# Reading a Nanobody Interface Step by Step: A Helix-Turn-Helix Protein from *Comamonas*

The target is a helix-turn-helix protein from *Comamonas*; the sequence shown may be one domain of it.

Target sequence: MIETPFQKHSDTSRSAAEAIADVAHTFKAKVLDAIQKAGVHGMTDEECARQLLLDPNTQRPRRVKLVEEKLVVDSGQRRKTLGGRNAIVWVSAQFKGNA

Starting nanobody sequence: QVQLVESGGGLVQPGGSLRLSCAASGSTSNINIMGWYRQAPGEQRESVASMKKNGIAAYADSVKGRFTISRDNAKNTVALQMNSLKPEDTAVYYCHAEDKRGGYYSSYWGQGTQVTVSS

Predicted complex (target, then binder):
């Protein structure tokens, strides 16, 4: 009996997709944990990426997802980036009423 | 400008208790939130507890049920009662205050007080 190469490729692609999803969940959990630890002081995307040693293009999509999930919110505060631009200070949703 | 001075740190055995205190001085009329952060070597400084002027408190999950924050708005003081202390509570504890003026926020930090929980 001969299995088709297509089925083997499908299983490999599904396994690779599962590995990518596991890594994405790990980074999202790390971003949430760092923001939670920051309390009412909060974090900008630059601060969070620097704290976690993540590329901005890795950190920012996780923070966007956390905002969509209503776990992270705009604190109403702004802080300057190293480049001098104002950035949103993000807080865990439990601290929004504290700002 | 706000200055924060902490006190009450020390060495205590597991299961013991400590009470931290912090007094704010200077331009304190716009302080909205006071609280406590802690930092162990090599770790991110983390929020432990915070309290708004209106008395609403927030706690890190790791300290809920063991730590109690209290605040005296008239004296601009905040205290942290730490019960059932564990070795993982070992850190430098920092008083934190935040004011809000016309859409601007300022954070103020104390110098820190060491808490060591060890046999």
């Amino acid at each position: 009996m001969i299995e088709t190469p297509f089925q083997k490729h499908s299983d490999t692609s599904r396994s690779a997709a599962e590995a990518i999803a596991d890594v994405a969940h790990t980074f999202k959990a790390k971003v949430l944990d760092a923001i939670q630890k920051a309390g009412v002081h909060g974090m900008t995307d630059e601060e969070c990426a620097r704290q976690l040693l993540l590329d901005p293009n890795t950190q920012r999509p996780r923070r966007v997802k956390l905002v969509e999930e209503k776990l992270v919110v705009d604190s109403g505060q702004r802080r300057k980036t190293l480049g001098g631009r104002n950035a949103i200070v993000w807080v865990s949703a439990q601290f929004k009423g504290n700002a | 400008q706000v200055q924060l001075v902490e006190s009450g740190g020390g060495l205590v055995q597991p299961g013991g208790s400590l009470r931290l205190s912090c007094a704010a001085s200077g331009s304190t009329s716009n302080i909205n939130i006071m609280g406590w952060y802690r930092q162990a070597p090599g770790e991110q400084r983390e929020s432990v507890a915070s309290m708004k002027k209106n008395g609403i408190a927030a706690y890190a999950d790791s300290v809920k049920g063991r730590f109690t924050i209290s605040r005296d708005n008239a004296k601009n003081t905040v205290a942290l009662q730490m019960n059932s202390l564990k070795p993982e509570d070992t850190a430098v504890y920092y008083c934190h205050a935040e004011d809000k003026r016309g859409g601007y926020y300022s954070s103020y930090w104390g110098q820190g007080t060491q808490v060591t929980v060890s046999s």

Structures and outcomes here are all computed by a structure prediction model; no assay has measured binding.

## CDR2 and CDR3 at the target's C-terminal end and Q77

The first step was K52Y, a substitution in CDR2 of the binder, and it scored below the parent sequence, which here was the starting design. K52 had rested against the target's N98 and used its side chain to hydrogen-bond the backbone of G97, close to the target's C-terminal end. Y52 lay against V40 and A99 instead, and that hydrogen bond was gone. Elsewhere, the binder's Y104 gained a hydrogen bond to target N86, while E98 lost its own to Q77. Tyrosine is large and aromatic but lacks lysine's charge, and its new contacts probably did not make up for the polar ones lost. The parent sequence stayed as it was.

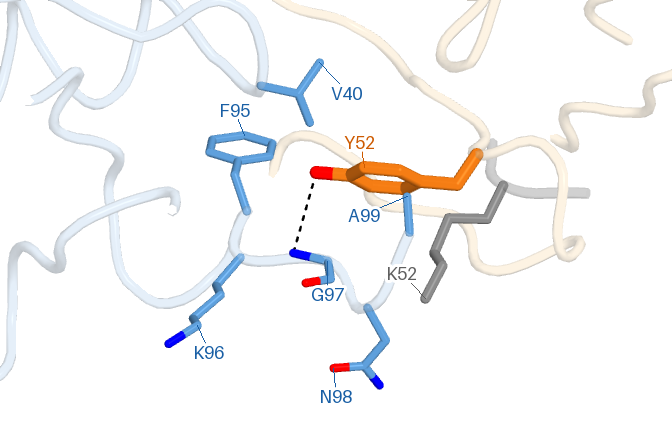
Close-up of K52Y, with the old side chain in gray, the new one in orange and target residues V40, F95, K96, G97, N98 and A99 in blue. In every panel, a dashed line is a polar contact in that particular model; the text goes by what most predictions agree on, which may be fewer bonds.

The second step, E98D, fell in CDR3, and was predicted to be deleterious. In the parent sequence, E98 hydrogen-bonded the side chain of target Q77. D98 kept the negative charge but lost that bond, with only slight contact left to V40 and Q77. Aspartate is one carbon shorter than glutamate, so reach is the likely problem. The substitution was not kept.

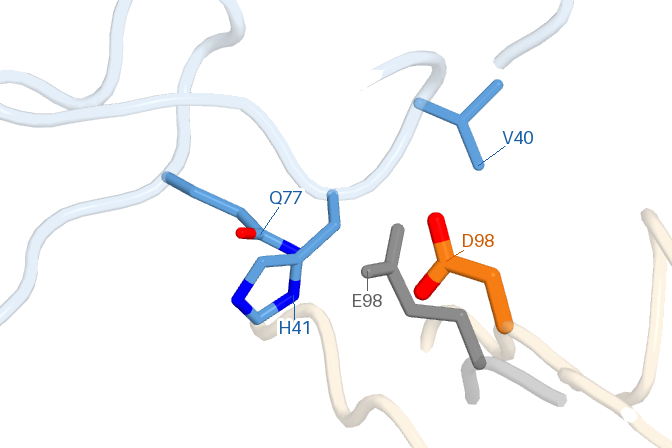
Close-up of E98D with target residues V40, H41 and Q77.

A58Y came next, in CDR2, and was superior to the parent sequence by the score. A58 had made a small contact with F95, on a helix of the target. Y58 covered both F95 and its neighbor Q94. Alanine offers only a methyl group, whereas tyrosine brings a broad aromatic ring, and the extra surface against F95 is a plausible source of the predicted gain. Y58 was carried forward, and the parent sequence from here on contained it.

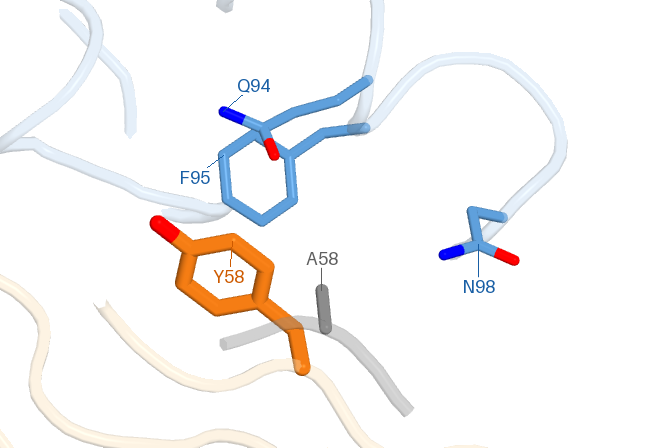
Close-up of A58Y with target residues Q94, F95 and N98.

## CDR1 and CDR3 around V40 and Q77

I33L, in CDR1, scored far below the new parent sequence. I33 sat against V40, a loop residue of the target, and L33 sat against V40 as well. Both side chains are hydrophobic and of the same size, differing only in where they branch. The listed contacts therefore do not explain so large a drop; a subtle difference in shape is possible, but nothing here demonstrates it. Isoleucine was retained.

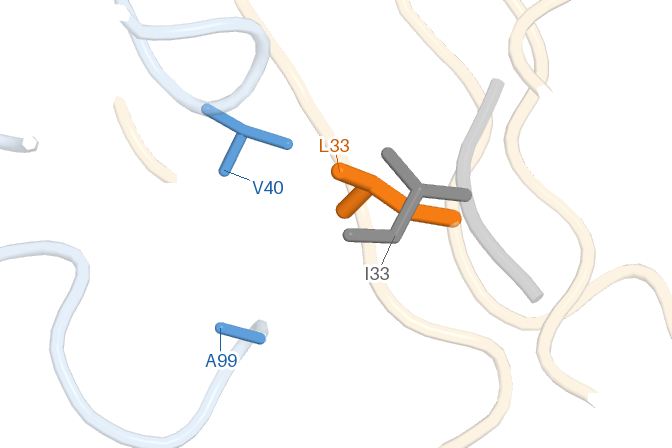
Close-up of I33L with target residues V40 and A99.

E98D then appeared a second time, now in a parent sequence carrying Y58, and again it was expected to hurt binding. The change at the interface was much the same: E98 hydrogen-bonded Q77, while D98 made only light contact with V40. Adding the tyrosine in CDR2 had not altered the verdict, which fits the idea that the shorter acid falls short of Q77. E98 remained in place.

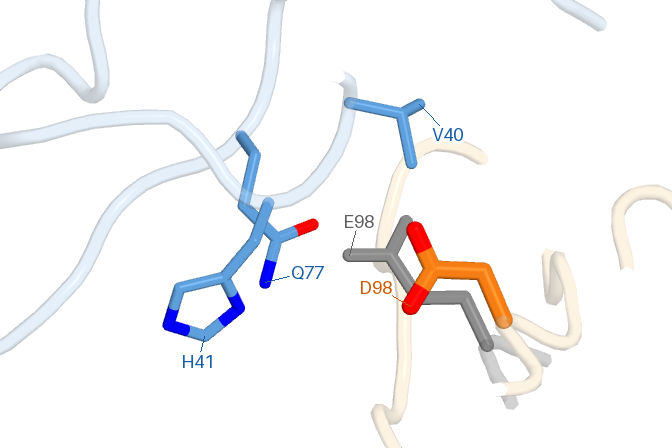
Close-up of E98D, in the design carrying Y58, with target residues V40, H41 and Q77.

Y105A, also in CDR3, scored below the parent sequence. Y105 had laid its side chain against target Q77; A105 made only passing contact with the same residue. Cutting an aromatic side chain back to a methyl group removes most of its surface, and that loss is a reasonable explanation for the poorer prediction. The tyrosine stayed.

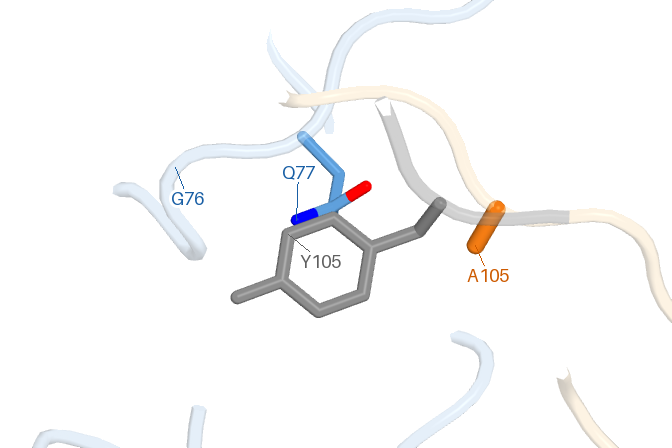
Close-up of Y105A with target residues G76 and Q77.

## K52 and its CDR3 neighbors

K52N returned to CDR2 and was predicted to be strongly deleterious. In the current parent sequence, the side chain of K52 hydrogen-bonded the backbone of N98 and A99 and also rested against both residues. N52 kept no more than a faint contact with N98. Asparagine is polar, but it is shorter than lysine and uncharged, so it probably could not replace that set of contacts. Lysine was kept.

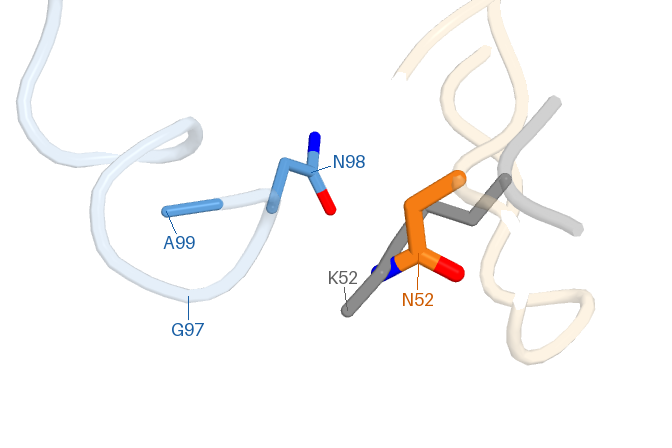
Close-up of K52N with target residues G97, N98 and A99.

S107R, near the end of CDR3, was inferior to the parent sequence by the score. S107 had hydrogen-bonded target H41. R107 gave that up for a salt bridge with E47, but it also lay against R79, another positive charge. The whole predicted placement of the binder shifted. Y58 now touched V40 and Y105 hydrogen-bonded Q77, but the framework lost ground: Y37 no longer rested against A38 or hydrogen-bonded the backbone of H41, and Q44 left K37. The salt bridge was a real attraction in the model, yet it was probably offset by the nearby like charge and the lost framework contacts. Serine remained.

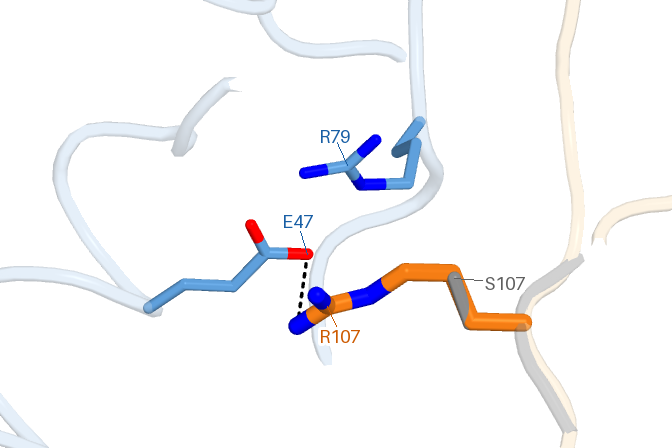
Close-up of S107R with target residues E47 and R79, the old binder laid onto the new placement.

H96Q, at the start of CDR3, scored far below the parent sequence. H96 had made only light contact with V40 and H41, and Q96 kept a light contact with H41 alone. Framework residue Y37 also lost its packing against A38. These are small changes beside a large predicted penalty, so the contacts account for it only in part at best. The histidine was left as it was.

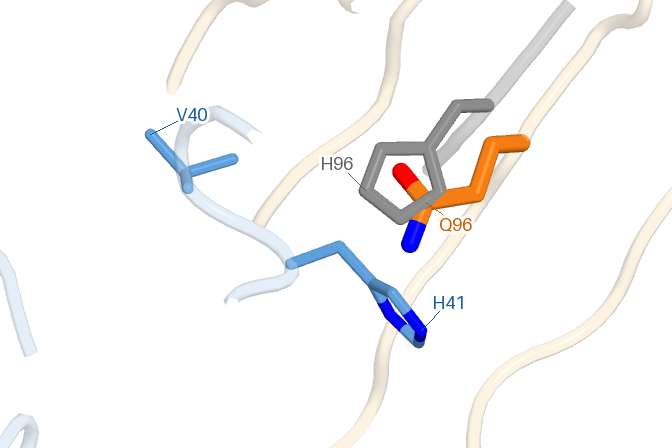
Close-up of H96Q with target residues V40 and H41.

K52L, one more substitution at the CDR2 lysine, was expected to hurt badly. L52 still rested against N98, but the hydrogen bonds from K52 to the backbone of N98 and A99 disappeared. The binder's S50 picked up a contact with V40. Leucine has a hydrophobic side chain that cannot hydrogen-bond, which probably matters at a spot where lysine had been meeting exposed backbone. The parent sequence was unchanged.

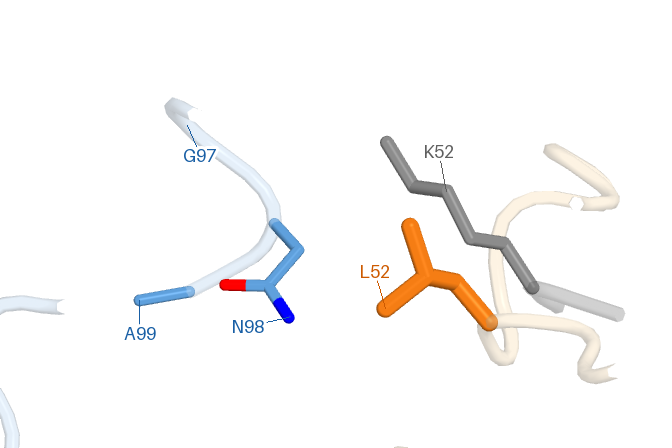
Close-up of K52L with target residues G97, N98 and A99.

The following step combined K52N in CDR2 with D99S and S107D in CDR3, and it scored far below the parent sequence. Before the change, K52 held the backbone of N98 and A99, S107 hydrogen-bonded H41, and D99 had no lasting contact with the target. Afterward, the model could not place the binder with any confidence, so there are no new contacts to interpret. K52N alone had already been predicted to be strongly deleterious, so it may well have contributed, but the shares of D99S and S107D cannot be separated. None of the three was kept.

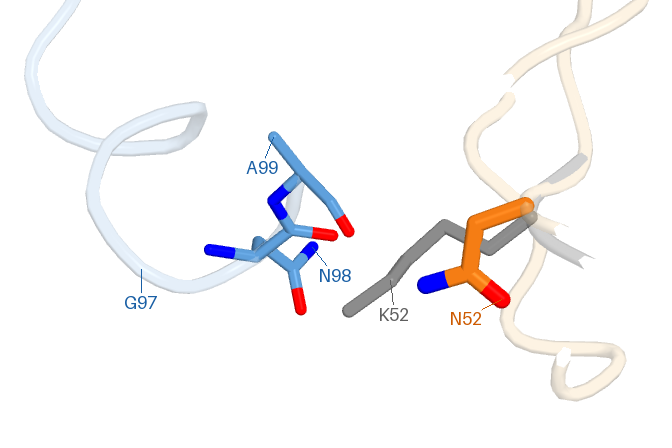
Close-up of K52N from the combined variant, laid onto the earlier design's placement, with target residues G97, N98 and A99.

Y105L, in CDR3, was predicted to be far worse than the parent sequence, although its contact list grew. Y105 had rested against Q77. L105 touched both Q77 and R79, and its backbone hydrogen-bonded the backbone of R78. Elsewhere Y58 reached V40, H96 reached H41 and Y104 reached K80. Leucine is hydrophobic like part of tyrosine, but lacks the aromatic ring and hydroxyl. That difference may matter, but the contacts themselves do not explain the result. Tyrosine stayed at 105.

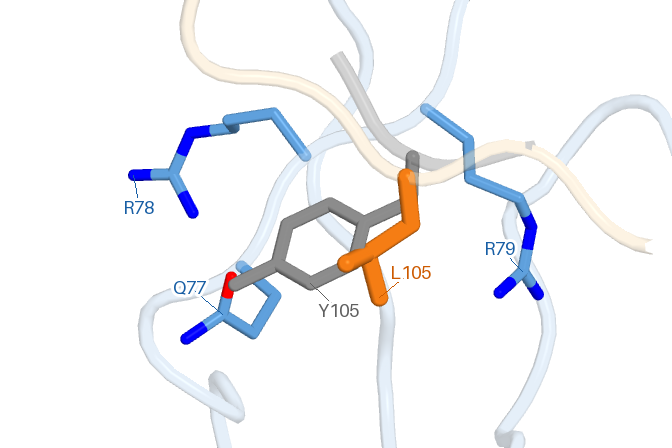
Close-up of Y105L with target residues Q77, R78 and R79, the old binder laid onto the new placement.

## CDR1 and CDR3 changed together

The next step joined I33Y in CDR1 with E98L and S107Q in CDR3, and the trio was predicted to be beneficial. I33 had touched only V40; Y33 spread over V40, F95, N98 and A99. L98 lost the hydrogen bond that E98 made to Q77, leaving light contacts with V40, Q77 and A99. Q107 kept a hydrogen bond to the H41 side chain and added others to the H41 backbone and to Q77. Y37 also came to rest against H41, and Y105 against G76. The wider aromatic surface of Y33 is an attractive explanation, but this step alone cannot divide the credit. All three were carried forward.

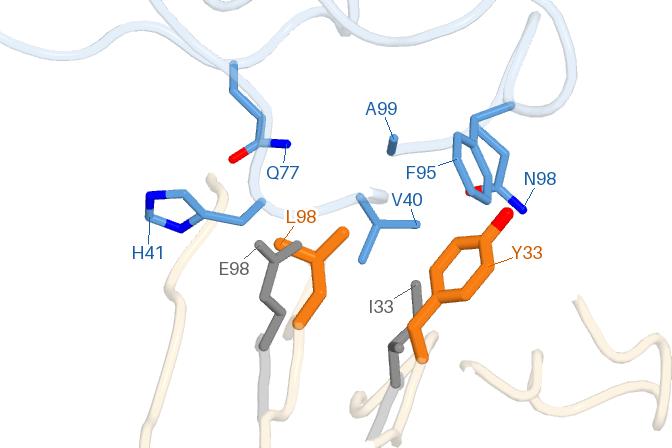
Close-up of I33Y and E98L with target residues V40, H41, Q77, F95, N98 and A99.

N32R, beside Y33 in CDR1, was predicted to be neutral, scoring about level with the new parent sequence. N32 had grazed N98, and R32 grazed N98 and A99. Even a change from a small polar side chain to a long, positively charged one made little difference, probably because this position hardly engages the target. With no gain to carry forward, the parent sequence kept N32.

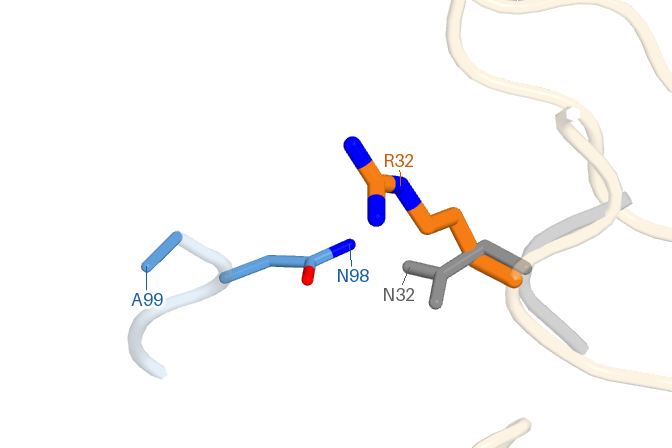
Close-up of N32R with target residues N98 and A99.

N32H, Y105N and Q107K then came as a set, and together they scored below the parent sequence. H32 made only light contact with N98 and A99. Y105 had covered G76, Q77 and A99 and hydrogen-bonded the backbone of A99, whereas N105 had no lasting contact. Q107 had been bonded to H41 and Q77, and K107 likewise lost its hold. Losing the tyrosine's aromatic surface probably contributed, but the set does not show how much each substitution cost. None was adopted.

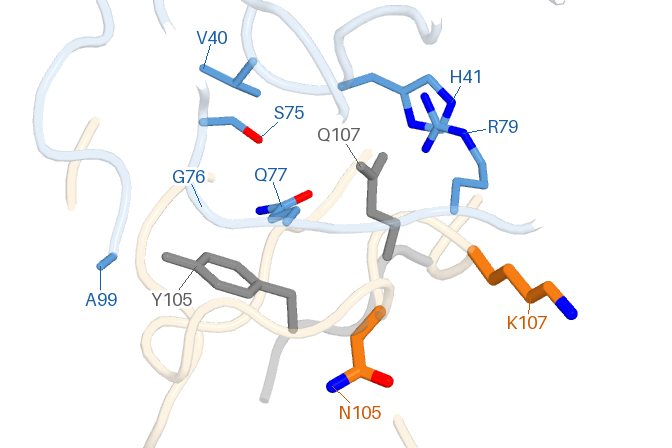
Close-up of Y105N and Q107K with target residues V40, H41, S75, G76, Q77, R79 and A99.

Y33E, in CDR1, was expected to hurt severely. Y33 had rested against V40, F95, N98 and A99; with E33, the model no longer found a placement it could trust. Glutamate swaps an aromatic ring for a negative charge beside the hydrophobic V40 and F95, a poor match that plausibly accounts for the drop. The tyrosine was retained.

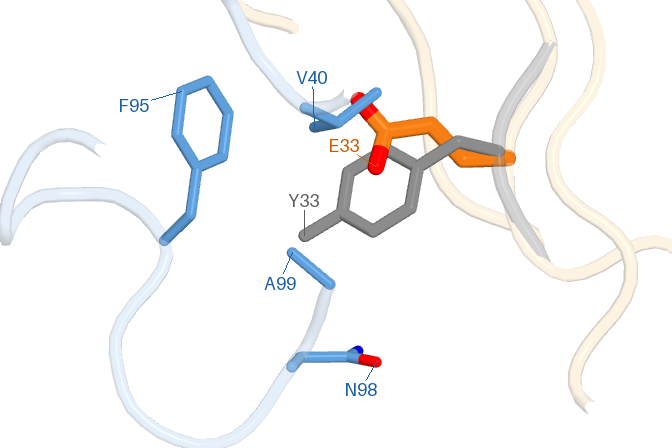
Close-up of Y33E, laid onto the earlier design's placement, with target residues V40, F95, N98 and A99.

Q107S, in CDR3, was superior to the parent sequence by the score. Q107 had hydrogen-bonded the side chains of H41 and Q77 and the backbone of H41, and also rested against H41. S107 kept just the hydrogen bond to the H41 side chain, while L98 gained firmer contact with Q77. The smaller side chain may suit this crowded area better, even with fewer contacts of its own. The substitution was accepted, restoring the residue found in the starting design.

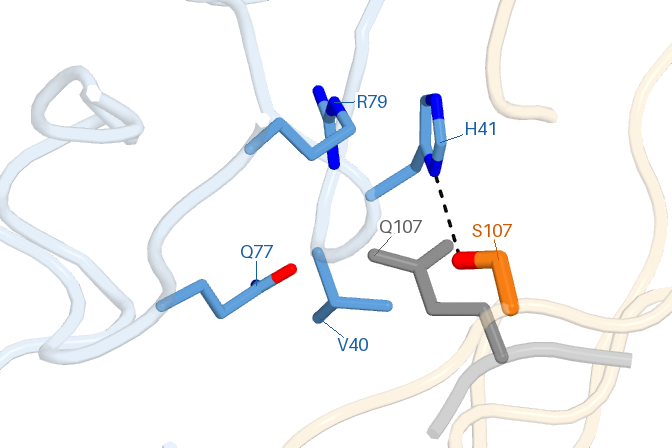
Close-up of Q107S with target residues V40, H41, Q77 and R79.

## The finished interface

No further step followed, so this design was the overall best, predicted to be far better than the start. It differs from the starting sequence by I33Y, A58Y and E98L.

Final nanobody sequence: QVQLVESGGGLVQPGGSLRLSCAASGSTSNINYMGWYRQAPGEQRESVASMKKNGIAYYADSVKGRFTISRDNAKNTVALQMNSLKPEDTAVYYCHALDKRGGYYSSYWGQGTQVTVSS

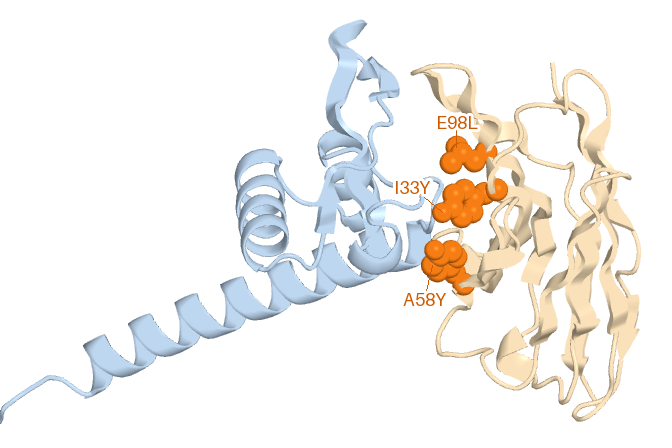
The whole final complex, with the target in pale blue, the binder in pale orange and the side chains that differ from the start as orange spheres.

## What this target wants from a binder

The predictions favor aromatic side chains facing the target's V40, F95 and C-terminal end. At 58, tyrosine improved on alanine by itself, and in the final model it touched Q94 and F95 and hydrogen-bonded N98. At 33, tyrosine arrived alongside other changes. Because the gain survived the return of serine at 107, Y33 and L98 together appear responsible, though their shares remain unknown. Leucine in place of isoleucine, and glutamate in place of tyrosine, both fared far worse at 33; a negative charge there is best avoided.

Position 52 favored lysine over tyrosine, asparagine and leucine. Its length and polar reach toward the target's last residues probably matter, although the final model showed it resting against N98 without a listed hydrogen bond.

In CDR3, position 105 favored tyrosine, which covered G76, Q77 and A99; alanine and leucine each scored lower, and asparagine did so within a set. Position 107 favored small, polar serine beside H41. Arginine and glutamine each scored below it, so longer side chains and added hydrogen bonds are no guarantee of improvement. Position 96 favored histidine over glutamine, for reasons the contacts leave mostly open. At 98, glutamate outscored the shorter aspartate twice, yet leucine worked in company with Y33, so a hydrogen bond to Q77 was not essential.

The framework also carried much of the modelled interface: Y37, Q44, E46, S47 and W109 met the stretch from A34 to H41, along with Q51. None of these was substituted, so their importance is inferred from contacts alone. Keeping them while refining the loops is the cautious choice, and position 32, where arginine was neutral, looks like a place with more freedom.